Student: The target is a gammaproteobacterial NIF system FeS cluster assembly NifU C-terminal domain-containing protein: MSADHEAQLQALLSLDPGHIYSDDELDAIEALDPALALRIDRVQTLAQREGPVAAAGPVEPDQVAAAVEEARCILMQDGGDIELVAVEGSVVRVRMKGACVGCPRSVLDLRNVVERLVKRRSPGVTEVVNVF

The starting design is a 67-residue minibinder: SMREFYREVFREARQAMRKLSRRVRRKSRRFRSDEMTRVFRETRGEEERRRKYLEAFEKMKRFARSQ

A model of the two together, with the target as the first chain:
């Protein structure tokens, strides 16, 4: 993927984990990265269909683990993997694994799959970070 | 690798859908996502998974044409 192509793709992606992509937005993303668009659509469909977990106080590790497992199932479809390393206050530490290691795509998956699901399921989470 | 295979299948699906209406493309995208999730859950080996993904891709093309 060229640097211009990657910049175009990033311009289409929202930094807001609660952002709901329109069909036009998903079509635009799909034109640049079909697999990412399908992953984003799956994450969004899961979040909308089930709704957010009711607001809770402190971050609950079991809720985070469940969200990471949802993300793992999506990532594994094309050879990726992920491990939950720690939940420390509002910060969730994960390790991206499999085909994603050392790949520029791991940053996109961390933001657009993992972080979206984790923050939707555990709203108290403020940061999801990859541990190398 | 499965990653390269998956990319190729999605690229071809995207190209096959290019001339369809926006409504049909949206339905086909959702259909593809659901089918790929189902295939992943139901298969255990890479060879079976590749075969089933190709079947799902053909199913998706038939679905899109029927819209």

How does it sit on the target?

Tutor: The predictions cannot place it with confidence. All the structures and binding effects here come from computation rather than measurement. Each round mutates the binder and is compared with the parent, the best design so far.

Student: Does R3Y/Y53L leave the target bound more firmly than the starting design does?

Tutor: No, predicted binding is weaker, so the parent stays. Helix 1 loses a positive charge and helix 3 an aromatic ring, but neither design has a reliable placement to explain the drop.

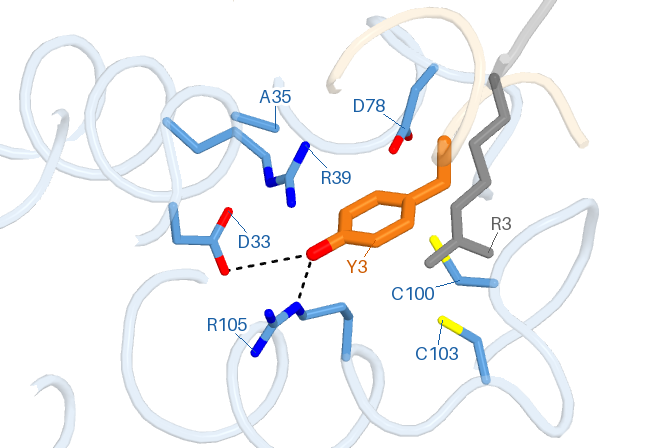
R3Y is shown with the old side chain gray, the new one orange and target residues, including R39, D78 and R105, blue. The close-ups each come from a single predicted structure, whose polar contacts are dashed; a bond that most other predictions lack is treated as absent in the text.

Student: Which direction does affinity move with F40L?

Tutor: Downward, in the prediction, so F40 stays. Leucine offers less hydrophobic surface on helix 2, but with both placements uncertain, no contact accounts for the loss.

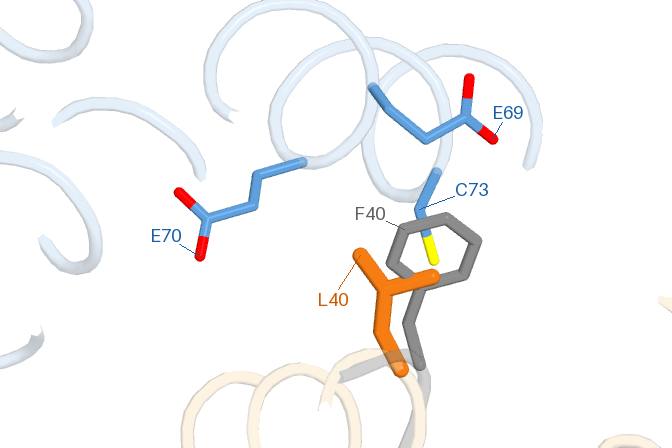
F40L is shown near target E69, E70 and C73, with the old binder laid onto the new pose.

Student: Is R32I/F40Y tolerated without loss of affinity?

Tutor: Yes, predicted affinity is about unchanged, and the parent stays. On helix 2, I32 grazes target L38 and Y40 rests against target C73, though these contacts bring no clear gain.

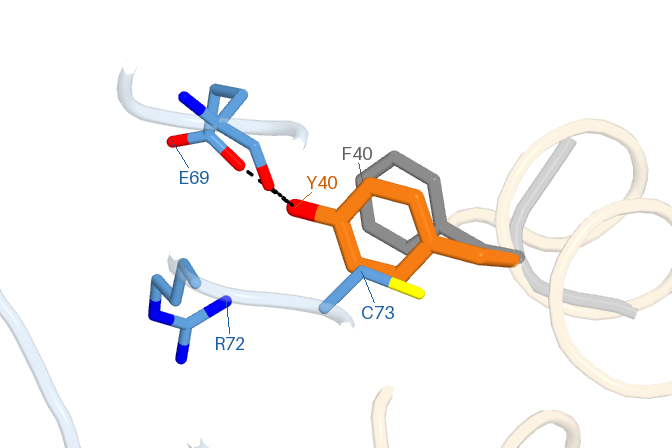
F40Y is shown near target E69, R72 and C73, with the old binder laid onto the new pose.

Student: I'm curious whether F10V/R32F holds the target more firmly.

Tutor: Yes, far more firmly in the model, and it becomes the parent. Where the placement was uncertain, V10 on helix 1 now nestles against target P34 and L38, and F32 meets that same leucine. This nonpolar patch plausibly suits a compact valine and a ring in place of a charge, though neither mutation can be credited alone.

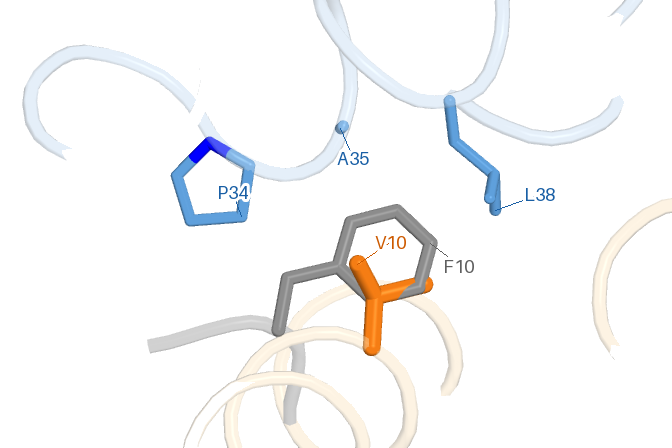
F10V is shown beside target P34, A35 and L38.

Student: Which way does affinity go with R26N/D34W/F40Y?

Tutor: Sharply downward, by prediction, so none is kept. N26 has a hydrogen bond to target D23 where R26 has a salt bridge. W34 lies against target R42, T45 and L46, but gives up the aspartate's salt bridges to target R42 and R49. Y40, like F40, contacts target M76 and Q77. Lost charge pairing is a likely cause, although contacts also shift elsewhere.

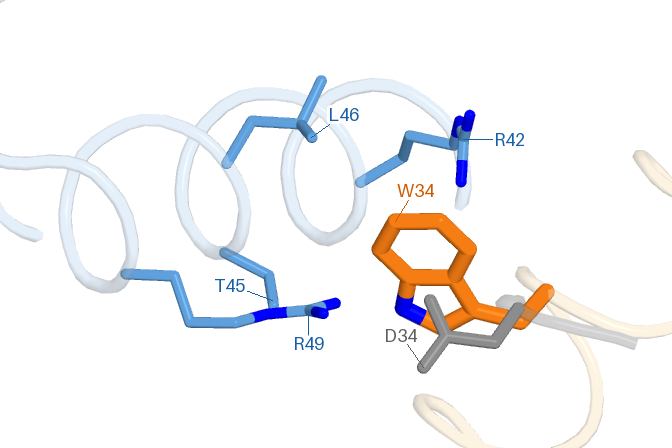
D34W is shown with target R42, T45, L46 and R49.

Student: Can the binder take R14W/R18Y without losing affinity?

Tutor: No, much of the predicted affinity is lost, and the parent stands. W14 still touches target E30 and P34 and adds A31, but cannot make the arginine's salt bridge to E30. Position 18 has no stable contact either way. Two bulky rings replacing positive charges may fit poorly near this acidic stretch.

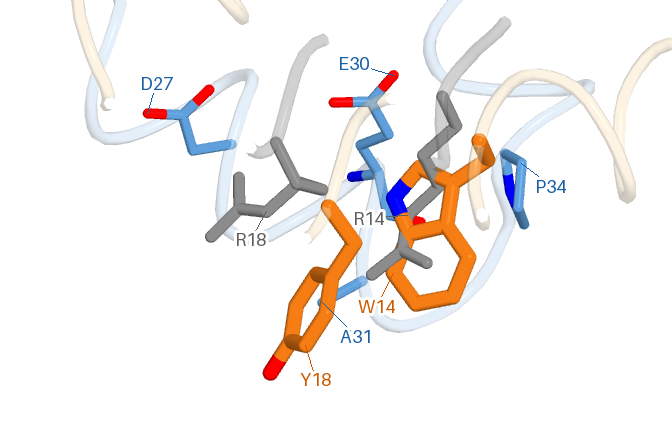
R14W/R18Y is shown with target D27, E30, A31 and P34.

Student: Does R22K leave the target bound more firmly than the parent does?

Tutor: Yes, predicted binding is firmer, and K22 is carried forward. Both side chains reach from helix 2 to form a salt bridge with target D24, so the contacts don't explain the advantage.

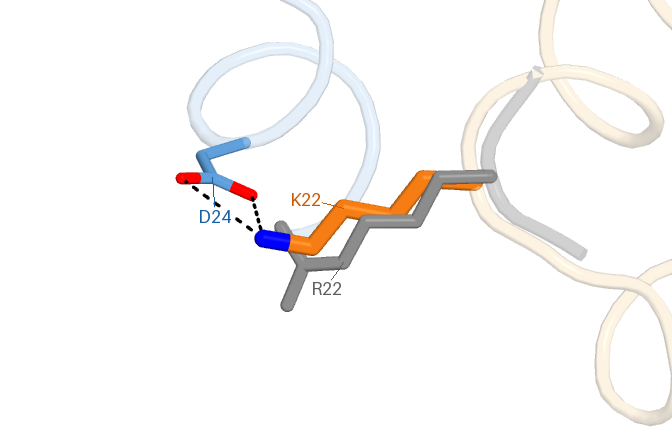
R22K is shown beside target D24.

Student: Where does R3L/R14L take the affinity?

Tutor: Downward, as modelled, so the parent stays. R3 forms a salt bridge with target D78, hydrogen-bonds to its backbone and lies against target G79 and A99. L3 still touches D78 and G79 but loses both polar links. L14 contacts target E30 and P34, as R14 does in this parent. That makes position 3 the likelier cause, without isolating it.

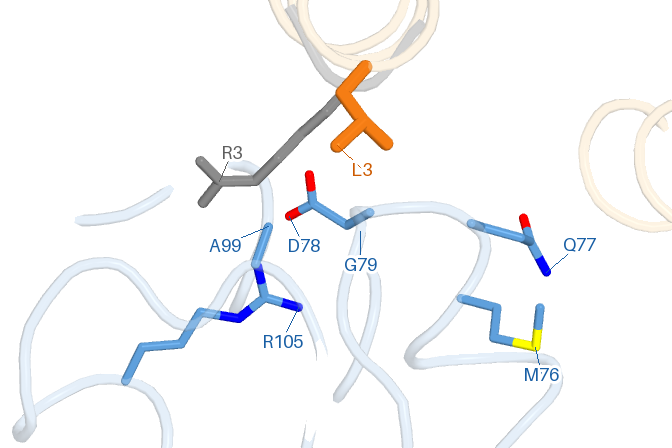
R3L is shown with target residues including D78, G79, A99 and R105.

Student: Is R3A/R25L tolerated?

Tutor: No, computed affinity falls steeply, and both are dropped. A3 merely rests against target D78, while L25 only brushes target D27, the salt-bridge partner of R25. Removing both charge pairs probably outweighs any relief from separating binder R3 and target R105, which are both positive.

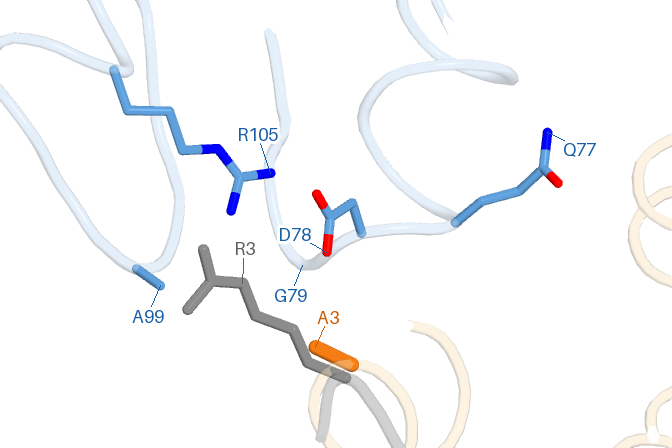
R3A is shown with target Q77, D78, G79, A99 and R105.

Student: Does Y6S give a firmer hold?

Tutor: No, the predicted hold is far weaker, so Y6 stays. Its ring lies against target Q77 and D78, whereas the serine variant cannot be placed reliably. Serine retains a hydroxyl, suggesting that the ring's reach and packing surface are what matter.

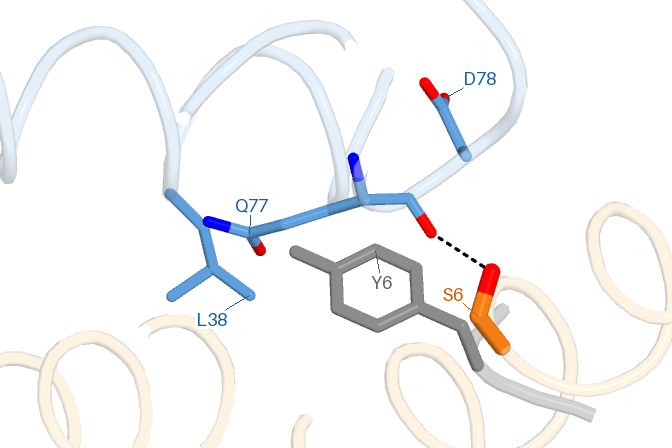
Y6S is shown with target L38, Q77 and D78.

Student: Which direction does affinity move with R3L/K27H/F40R?

Tutor: Far downward in the prediction, and none is kept. In the parent, R3 pairs with target D78, F40 covers target C73, M76 and Q77, and K27 has no lasting contact. The variant's placement is uncertain. Losing a salt bridge and putting a charge on a largely nonpolar patch could both contribute.

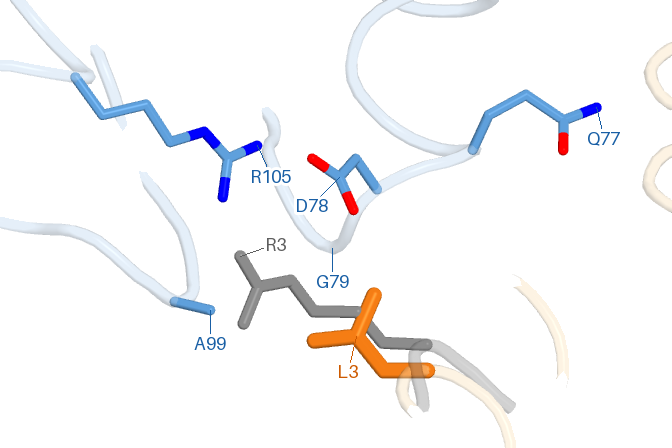
R3L is shown with target Q77, D78, G79, A99 and R105.

Student: Is R25D tolerated without loss of affinity?

Tutor: No, the predicted loss is large, so R25 stays. Its salt bridge to target D27 disappears, D25 finds no steady partner, and the binder sits differently. An aspartate is probably repelled by this acidic part of the target.

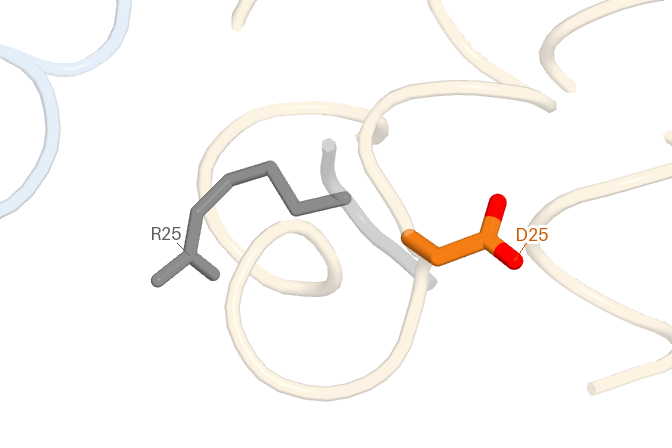
R25D is shown with the old binder laid onto the new pose and no target residue close enough to draw.

Student: I'm curious whether S1N/R14L/K61E binds more firmly than the parent.

Tutor: Yes, it is predicted to, and all three are carried forward. L14 keeps the contacts with target E30 and P34, while positions 1 and 61 have no steady contact before or after. Elsewhere, binder R11 now meets target P34, binder R18 pairs with target E30, and binder R29 swaps target D27 and E30 for D23. These shifts may underlie the gain, but no single mutation can claim it. Seeing L14 accommodated here also strengthens the suspicion that R3L is the liability in R3L/R14L.

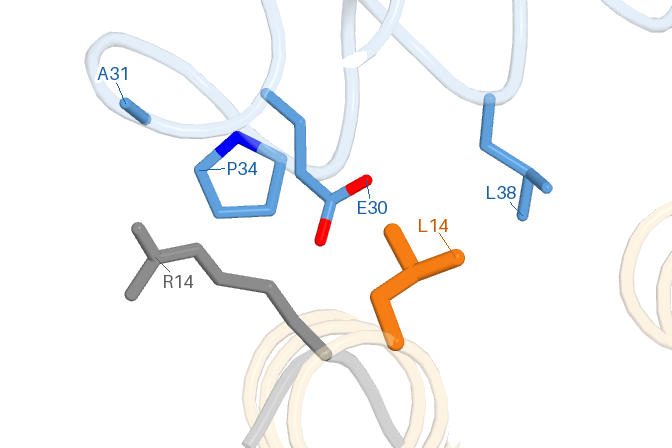
R14L is shown with target E30, A31, P34 and L38.

Student: Which way does T37E/F40R move affinity?

Tutor: Steeply downward, by computation, so the parent stays. T37 leans on target R42 and hydrogen-bonds to target Q77, beside the patch that F40 covers. The variant has no dependable placement. Long charged side chains may suit this spot poorly, although their separate effects are unknown.

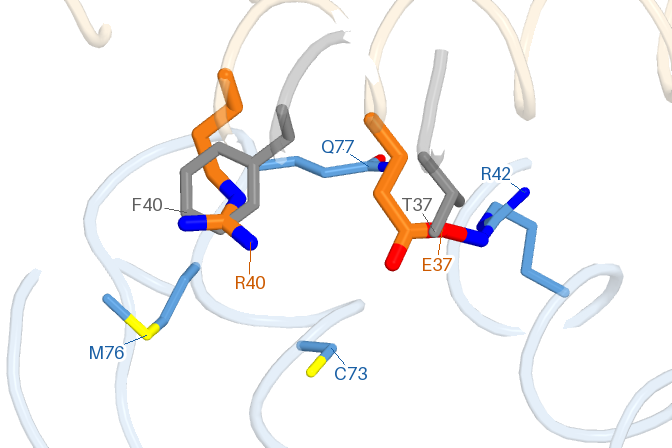
T37E/F40R is shown with target R42, C73, M76 and Q77.

Student: Does affinity survive N1S/Q15E?

Tutor: Yes, it is expected to stay about the same, and the parent is retained. Position 1 has no stable partner either way, and both Q15 and E15 only skim target E30, which fits a peripheral role.

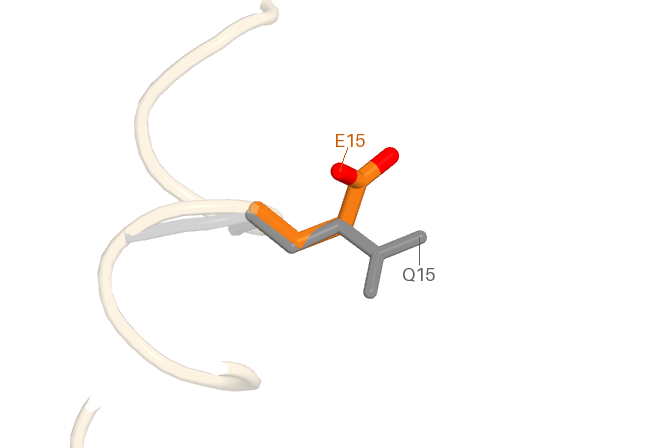
Q15E is shown with no target residue close enough to draw.

Student: Is the target bound more firmly with K22E/S33D/F40W?

Tutor: No, far less firmly in the prediction, so none is kept. E22 reverses the charge that pairs with target D24, D33 adds a charge where serine lightly touches target L38 and R42, and W40 enlarges the ring that covers target C73, M76 and Q77. Repulsion or crowding is plausible, but the variant cannot be placed well enough to tell.

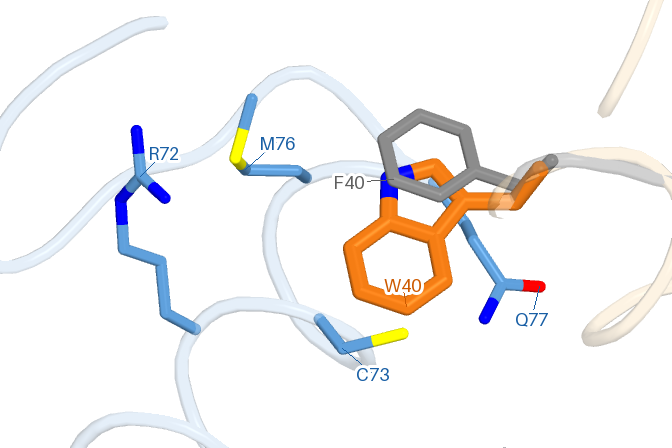
F40W is shown near target R72, C73, M76 and Q77, with the variant laid onto the earlier design's pose.

Student: Which design ranks best overall?

Tutor: The one carrying S1N/F10V/R14L/R22K/R32F/K61E, which has a confidently modelled interface and far better predicted binding than the start: NMREFYREVVREALQAMRKLSKRVRRKSRRFFSDEMTRVFRETRGEEERRRKYLEAFEKMERFARSQ

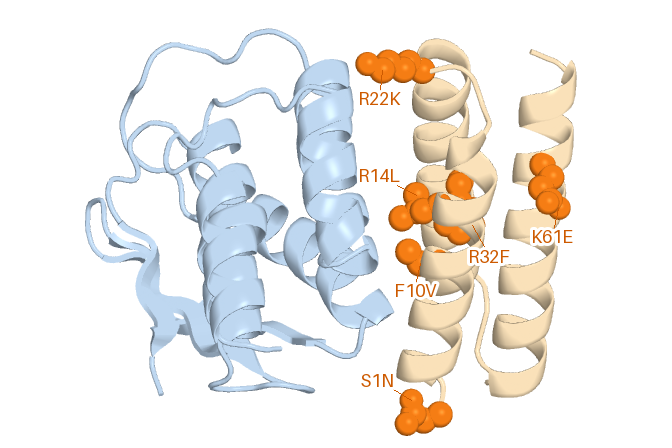
The final complex is shown with the target pale blue, the binder pale orange and side chains that differ from the start as orange spheres.

Student: What does this target want from a binder?

Tutor: The predictions favor nonpolar packing flanked by matched charges, supplied by helices 1 and 2. Compact V10 and aromatic F32 share target L38, while V10 and L14 meet target P34. Aromatic Y6 lies against target Q77 and D78, and F40 against target C73, M76 and Q77, with small, polar T37 hydrogen-bonding to that glutamine.

Around these, they favor positive side chains facing the target's acids: binder R3 and R7 at D78, R18 at E30, K22 at D24, R25 at D27 and R26 at D23. The target's basic R42 and R49 take a negative partner, binder D34.

They disfavor shrinking Y6 to serine or reversing the charge at position 25. With less certainty, since these mutations come in groups, they also disfavor removing the charges at 3, 22, 26 and 34, placing bulky rings at 14 and 18, or introducing charge at 37 and 40. No replacement tried at position 40 improves on phenylalanine.